The target is an HTH hxlR-type domain-containing protein, with this sequence: MGKARHSRFDCAPGCSVEAAIGLLDGKWKSIILWHLLQEDILRFNELRRRIPNVTQKMLTNQLRELEEDGLILRKVYAQVPPKVEYRLSDLGLTLKPILLALKEWGEDHLDLYGRAKQV

The starting antibody Fv, with VH and VL each numbered sequentially, is: VH: QVQLVQSGAEVKKPGASVKVSCKASGYNSTLGAINWMRQAPGQGLEWMGWIDDWEDKTTYADKFQGRVTFTLDTSISTAYMELSRLRSDDTAVYYCARSIGSPYLGVLSKWGQGTLVTVSS VL: DVVMTQSPLSLPVTLGQPASISCRSSQSLPRIAIYSYLHWYLQKPGQSPQLLIYLSSMRDWGVPDRFSGSGSGTDFTLKISRVEAEDVGVYYCMQATNGRPTFGQGTKLEIK

Structure prediction before any mutation:
């Protein structure tokens, strides 16, 4: 990455949460990371099939940003037809307990429409 | 969720070779990096090496260099470990394990069921 | 080779009591951020090893929160806050310096 995609950590100490959330910001990034944590290595079309309603352009852009941020790795195999695979980086793997906590919190507190459950 | 299924138990004589297979199956059958370990009866785990198509690299533990060969057949999602010039102290259960992420990290997330290799006269 | 030394090698524990297993490396282990390349596996009787803790402190899927890993440099610890019957087995630490793992000797945990 020769150049930072976003400005981070240029505010008060509480901004580390905002900076971390910014790495996951975007409709599809957390879902992409979730599938890679489950499956380890996935091809582009395997990811697309697992993520309903994502367009090819949206998925490409989200994967590019995740790669730029150092959370995933991409490998292109020169073959016919070409094969492109994605894998979590070492840093990306450290997000596993965070994503699990988010999943568990959501299951415990949100309904199927993502709203807080009635007490 | 990948499963690693290994070939069955083998009995060999000293001086022979053995080839153990490790097949990835299930929803995602991509092999990833495959590590090989062994465990002699009543003993601890011993790392033998790994092979990874992604890194295009094979690494052998020094103890096994020259006696072990790892290969992959990605068309059938199968890894192989061949150990030659067998001795009685090669009697062990041999495990394959798939790493998650880079093989340099060493995170062995899925393990095969093990293959008992017995070397006796 | 990096030598991994576990203690104790045998660990009889009363149900419901805490347990602690130490793992020491012969040299400082590599890390990413605070996470050392040190992993813990459990081999239950008659089974293959299974991943418990990776990168010194990260629990794998389905591992109960009574398991925790800590440590850095050369000294690492696996703790079980309250031992249950299903925790019986042999615990191994493993380091991964330069992609060349080595295991500790194993710690056999038994209910006394």
């Amino acid at each position: 990455m020769g150049k930072a995609r976003h400005s981070r950590f240029d505010c008060a100490p509480g901004c580390s949460v905002e900076a971390a959330i910014g790495l996951l910001d975007g409709k599809w990034k957390s879902i992409i990371l979730w599938h890679l944590l489950q499956e380890d290595i996935l091809r582009f079309n395997e990811l697309r099939r697992r993520i309903p309603n994502v367009t090819q352009k949206m998925l490409t852009n989200q994967l590019r940003e995740l790669e730029e941020d150092g959370l995933i790795l991409r490998k292109v195999y020169a073959q016919v037809p070409p094969k492109v695979e994605y894998r979590l980086s070492d840093l990306g793997l450290t997000l596993k307990p965070i994503l699990l906590a988010l999943k568990e919190w959501g299951e415990d507190h949100l309904d199927l429409y993502g709203r807080a459950k009635q007490v | 969720q990948v499963q690693l299924v290994q070939s069955g138990a083998e009995v060999k004589k000293p001086g022979a070779s053995v080839k153990v297979s490790c097949k990835a199956s299930g929803y995602n059958s991509t092999l990833g990096a495959i590590n090989w370990m062994r465990q002699a009866p009543g003993q601890g785990l011993e790392w033998m090496g790994w092979i990874d198509d992604w890194e295009d690299k094979t690494t052998y533990a020094d103890k096994f260099q020259g006696r072990v060969t790892f290969t992959l057949d990605t068309s059938i999602s199968t890894a192989y470990m061949e150990l030659s010039r067998l001795r009685s102290d090669d009697t062990a259960v041999y495990y394959c394990a798939r790493s998650i992420g880079s093989p340099y990290l060493g995170v062995l997330s899925k393990w095969g069921q093990g293959t008992l290799v017995t070397v006796s006269s | 080779d990096v030598v991994m030394t576990q203690s104790p090698l045998s660990l009889p524990v009363t149900l419901g009591q805490p347990a602690s297993i130490s793992c020491r490396s012969s040299q400082s282990l590599p890390r990413i951020a605070i996470y050392s390349y040190l992993h813990w596996y459990l081999q239950k009787p008659g089974q293959s090893p299974q991943l418990l803790i990776y990168l010194s402190s990260m629990r794998d899927w389905g591992v109960p929160d009574r398991f925790s890993g800590s440590g850095s440099g050369t000294d690492f610890t696996l703790k079980i806050s309250r031992v249950e019957a299903e925790d019986v087995g042999v615990y191994y630490c493993m380091q991964a310096t330069n992609g060349r793992p080595t295991f500790g000797q194993g710690t056999k945990l038994e209910i006394k």

All structures and binding outcomes described here come from a prediction model rather than from measurement.

What happens with VL I32V, which trims one carbon from a CDR-L1 side chain?

Result: The substitution is predicted to be tolerated, and the starting design remains the baseline. Valine rests against target D90 and L91 just as isoleucine does, so the extra carbon seems dispensable.

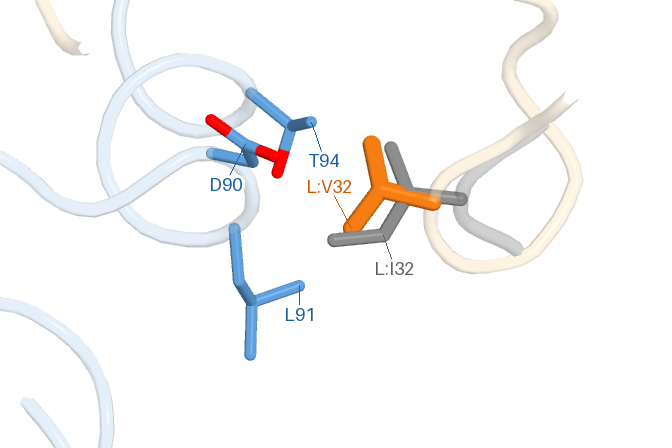
VL I32V beside target D90, L91 and T94, with the old side chain in gray, the new one in orange and target residues in blue. Dashes in these pictures mark polar contacts in a single prediction; a bond that most other predictions lack is treated as absent in the text.

Does removing a charge from CDR-H2 with VH E55Q make a difference?

Result: The design ranks about level with the baseline and is not kept. Both glutamate and glutamine only graze target K75, which suggests the charge contributes little. Elsewhere, VH R98 gains a hydrogen bond to the backbone of target E39, without evident benefit.

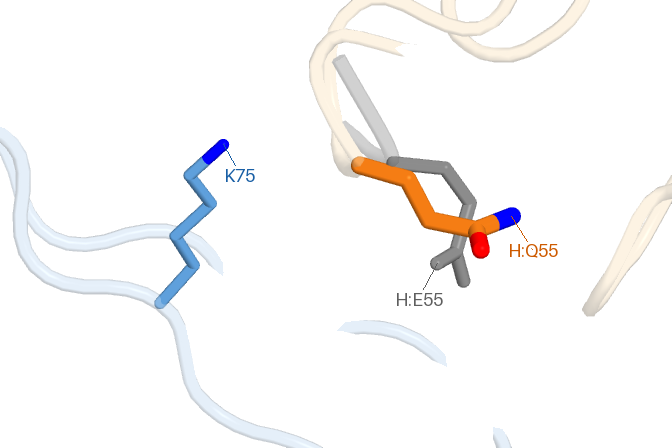
VH E55Q near target K75.

How do two histidines, VH W54H and VL Y35H, compare with the aromatics they replace?

Result: The pair is predicted to weaken binding. In the baseline, VH W54 spreads across target strand residues I41, L73, R74, K75, E85, Y86 and R87, while VL Y35 leans on target T94. The variant cannot be placed reliably. Smaller, more polar rings probably cover these surfaces less well, though neither substitution is tested alone.

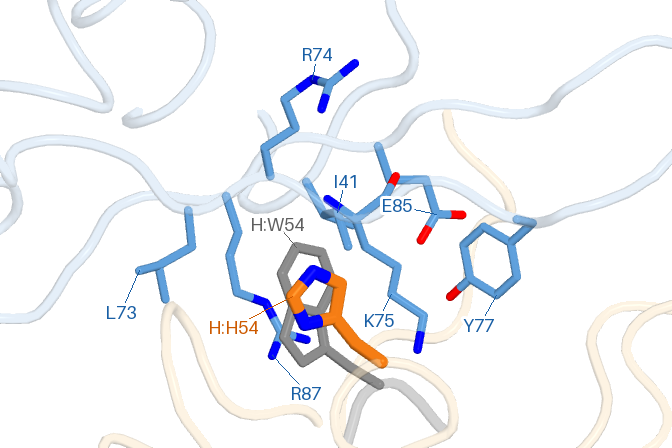
VH W54H with target residues including I41, L73, K75, E85 and R87.

What about VH R98F together with VH G101D, both in CDR-H3?

Result: This design is strongly disfavored by the calculation, and its binding geometry is uncertain. Originally, VH R98 forms a salt bridge with target D40, and the VH G101 backbone hydrogen-bonds to target D40 and R87. Phenylalanine cannot make that bridge, and the new aspartate may crowd the site or repel target D40.

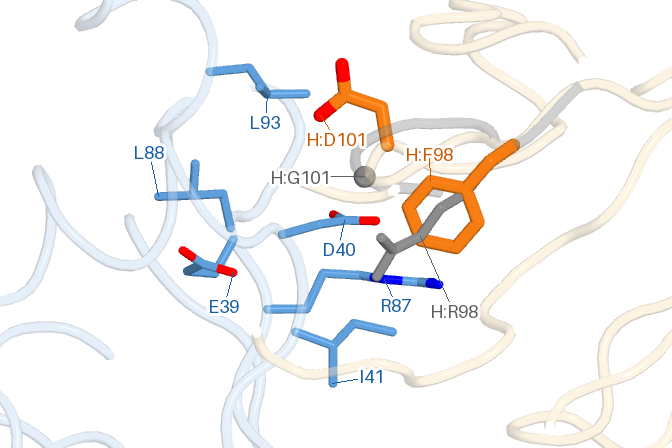
VH G101D and R98F, laid onto the earlier design's pose, near target E39, D40, R87 and L93.

How does the same loop respond to VH S102H alone?

Result: It ranks lower. The serine sits at the edge of contact with target R87 and D90, and with histidine no dependable arrangement emerges. A likely reading is that even a lightly engaged position can lack room for a ring.

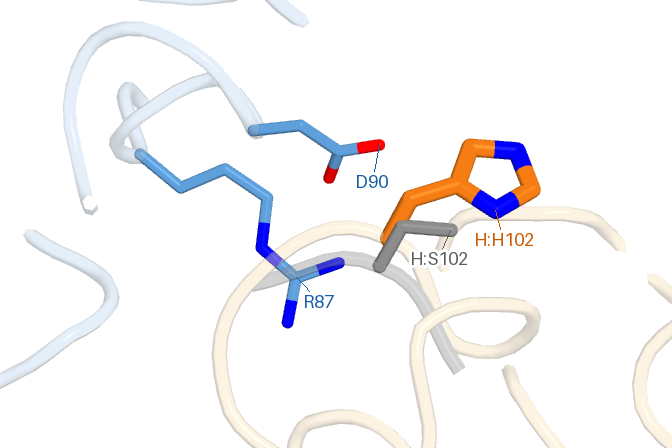
VH S102H beside target R87 and D90.

What does shortening the CDR-H3 arginine with VH R98S do?

Result: Predicted binding is essentially unchanged, and the baseline keeps its arginine. Serine gives up the salt bridge to target D40 and makes no lasting contact of its own. The bridge therefore looks optional, so the earlier VH R98F and G101D result more likely reflects what was added than what was lost.

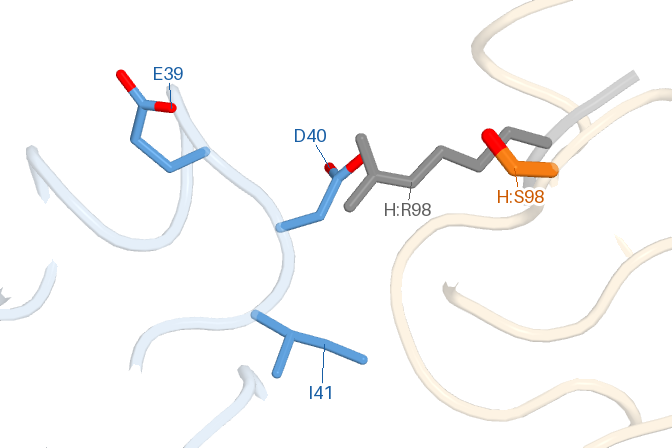
VH R98S with target E39, D40 and I41.

What follows from VL Y35G, which removes a CDR-L1 side chain altogether?

Result: The substitution is predicted to be very damaging. Tyrosine lies against T94 on a target helix, whereas the glycine variant has no well-defined placement. Lost packing and a floppier loop could both contribute.

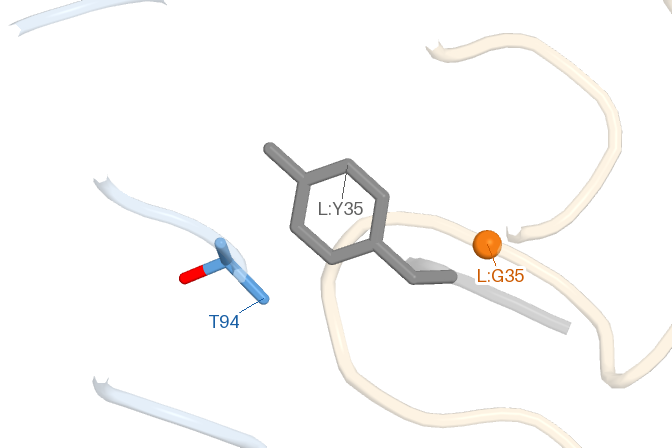
VL Y35G next to target T94.

How does VH G101E fare alongside VL L55I?

Result: The combination ranks far lower, with no trustworthy model of the complex. In the baseline, VL L55 only brushes target T94, while VH G101 brings its backbone up to target D40 and R87. A long, acidic side chain in that close approach is the likelier culprit, but the pairing leaves this unproven.

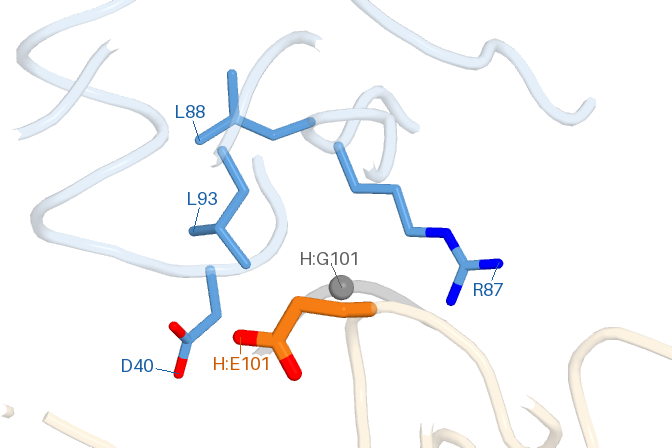
VH G101E among target D40, R87, L88 and L93.

What if tyrosine enters both chains, as VH S102Y and VL I32Y?

Result: The design underperforms badly in silico. The serine lies just within reach of target R87 and D90, and the isoleucine sits against target D90 and L91. Where the tyrosines would go is unresolved. Crowding would fit the VH S102H outcome, although either ring could be responsible.

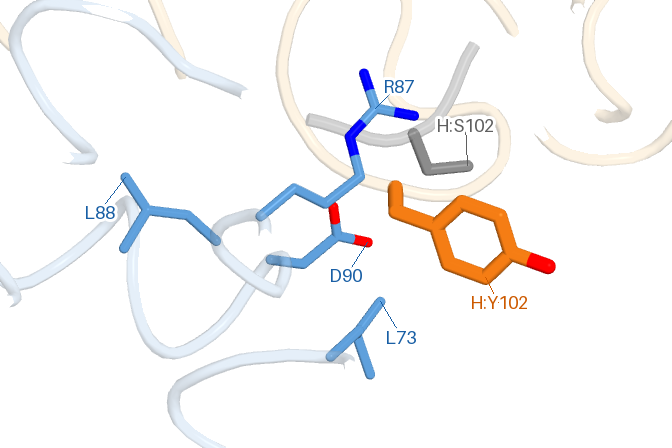
VH S102Y with target L73, R87, L88 and D90.

What comes of two conservative substitutions, VH T30S and VH D53N?

Result: Together they are predicted to strengthen binding, and both enter the baseline. In CDR-H1, VH S30 keeps threonine's contact with target I41 and adds a hydrogen bond to target E85, perhaps because its hydroxyl turns more freely without the neighboring methyl. In CDR-H2, aspartate skims target K75 and Y77, and asparagine only the latter.

Elsewhere, VH Q1 and R98 gain backbone-mediated hydrogen bonds with target E39, and VH N28 meets target L42. The benefit cannot be assigned to either substitution alone.

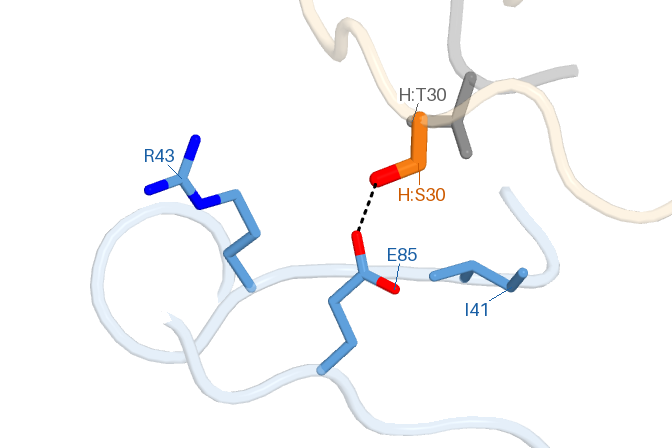
VH T30S near target I41, R43 and E85.

What does a single added methyl, VH G101A, do in CDR-H3?

Result: Alanine is favored by the calculation and is carried forward. It retains glycine's backbone hydrogen bond to target R87, drops the one to target D40 in this model, and nestles against target D90. VH S102 gains a backbone hydrogen bond to target D90, and VL I32 reaches target T94.

The recent VH Q1 and N28 contacts disappear, as does a salt bridge from VH D52 to target R87. The methyl may more than compensate by filling a small gap and steadying the loop.

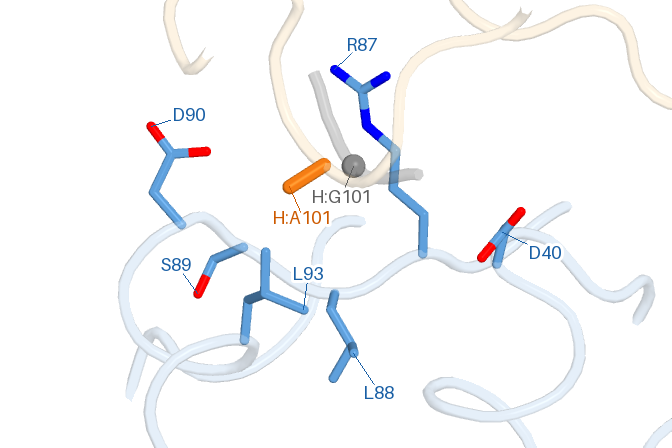
VH G101A with target D40, R87, S89, D90 and L93.

What about extending that side chain with VH A101Q, paired with VL M58T?

Result: This is predicted to weaken binding sharply. Glutamine keeps the backbone bond to target R87, hydrogen-bonds to target D90 and touches target S89 and L93. In CDR-L2, threonine contacts target K96 and P97, where methionine covers target T94 and P97.

VL Y37 and Y54 gain hydrogen bonds, but VH S102 and L105 lose contacts with target D90, and VL I32 leaves target T94. This mixed exchange does not readily explain so large a drop.

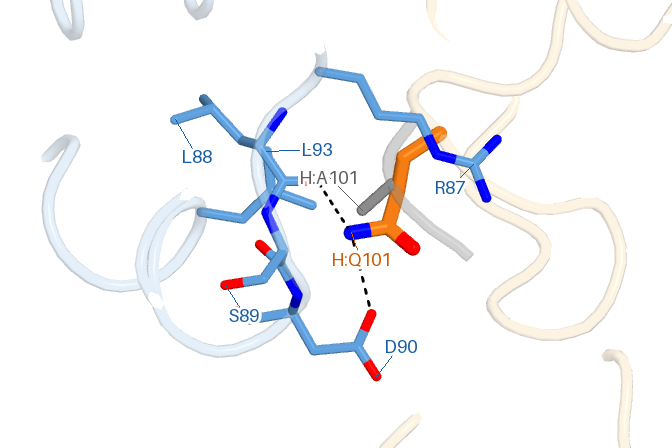
VH A101Q beside target R87, S89, D90 and L93.

How do neighboring charges, VH S30D and VH L31K, perform in CDR-H1?

Result: The design ranks below the baseline. Lysine engages target I41 more fully than leucine and forms a salt bridge with target E46. Aspartate, however, loses serine's contacts with target I41 and E85, plausibly because the two acids repel. The backbone bond from VH S102 to target D90 also goes.

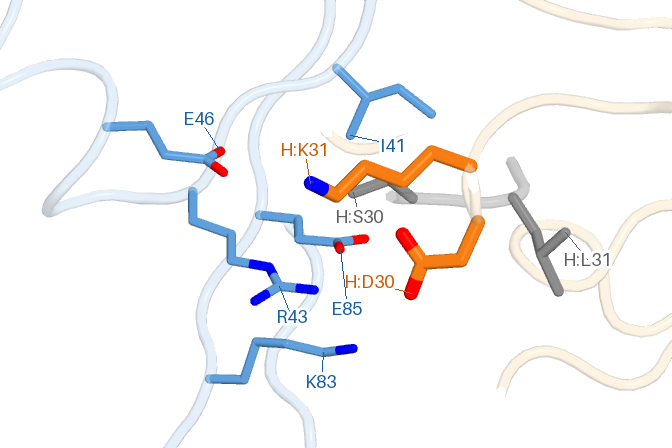
VH L31K and S30D near target I41, R43, E46 and E85.

What is the effect of VH V107I with VH S109G, toward the end of CDR-H3?

Result: The pair is predicted to be advantageous and joins the baseline. Isoleucine just reaches target L93, where valine makes no consistent contact, while glycine gives up serine's hydrogen bond to target D40. These contacts hardly account for the gain, which may instead involve loop shape.

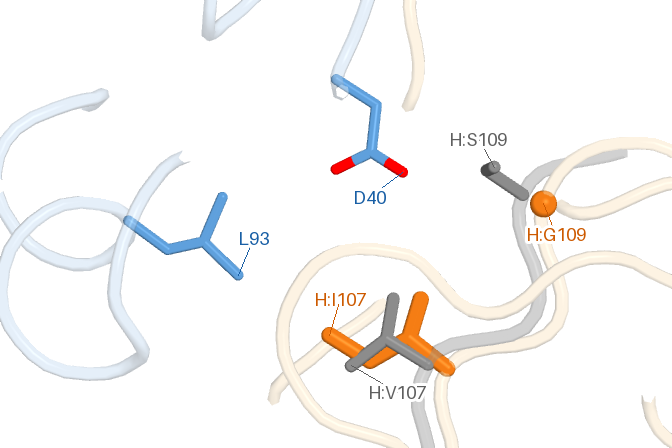
VH V107I and S109G with target D40 and L93.

How does VH D56N combine with VL I32G?

Result: The calculation heavily disfavors this design. VH position 56 stays clear of the target with either residue, but VL G32 loses isoleucine's packing against target D90 and T94. VL Y54 also loses its hydrogen bond to target K96, and VL L55 its contact with target L93.

New interactions of VH Y27 with target R50 and VH N53 with target K75 do not compensate. The glycine probably loosens the VL side of the interface, though it is not tested separately.

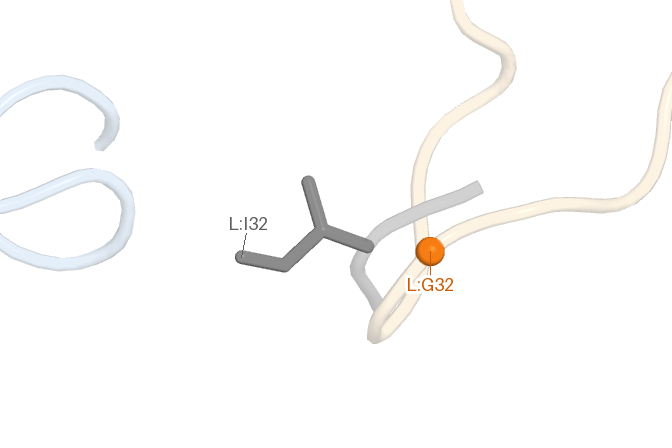
VL I32G, with the old binder laid onto the new pose and no target residue near enough to draw.

The best design overall carries VH T30S, D53N, G101A, V107I and S109G. It ranks far above the start and has a confidently predicted interface. Its sequence is: VH: QVQLVQSGAEVKKPGASVKVSCKASGYNSSLGAINWMRQAPGQGLEWMGWIDNWEDKTTYADKFQGRVTFTLDTSISTAYMELSRLRSDDTAVYYCARSIASPYLGILGKWGQGTLVTVSS VL: DVVMTQSPLSLPVTLGQPASISCRSSQSLPRIAIYSYLHWYLQKPGQSPQLLIYLSSMRDWGVPDRFSGSGSGTDFTLKISRVEAEDVGVYYCMQATNGRPTFGQGTKLEIK

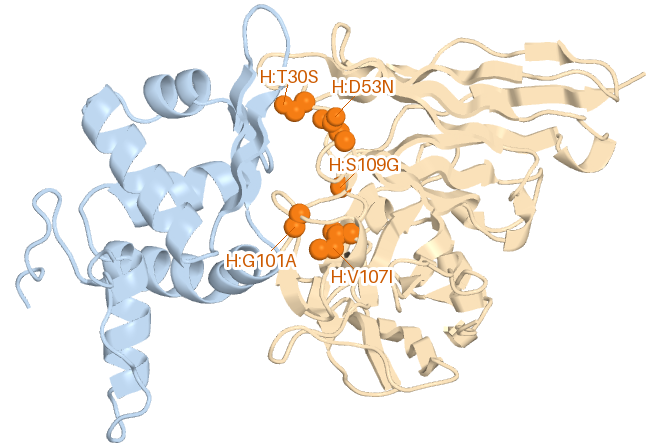
The whole final complex, with the target in pale blue, the binder in pale orange and side chains that differ from the start as orange spheres.

For this target, the predictions favor aromatic and aliphatic packing on either side of a close-fitting CDR-H3. VH W54 covers the target strands around L73 to K75 and E85 to R87. Along the target helix running from D90, VL Y35 supplies a ring and VL position 32 a branched hydrophobe, either isoleucine or valine. VL Y54, M58 and W61 extend the modelled interface, though their individual contributions are untested.

Where the fit is close, the predictions prefer small side chains: alanine at VH 101 and serine at VH 102, whose backbones hydrogen-bond to target D40, R87 and D90 in the final model. VH S30, with its hydroxyl toward target E85, is favored together with VH N53, as is the pair VH I107 and G109.

The choices to avoid, judging partly from paired substitutions, are acidic or long residues at VH 101, rings at VH 102, an acid at VH 30, and stripping down VH W54, VL Y35 or VL I32. Salt bridges alone are a poor guide here: losing the one at VH R98 is predicted to be tolerated, while the design that adds one at VH K31 ranks lower.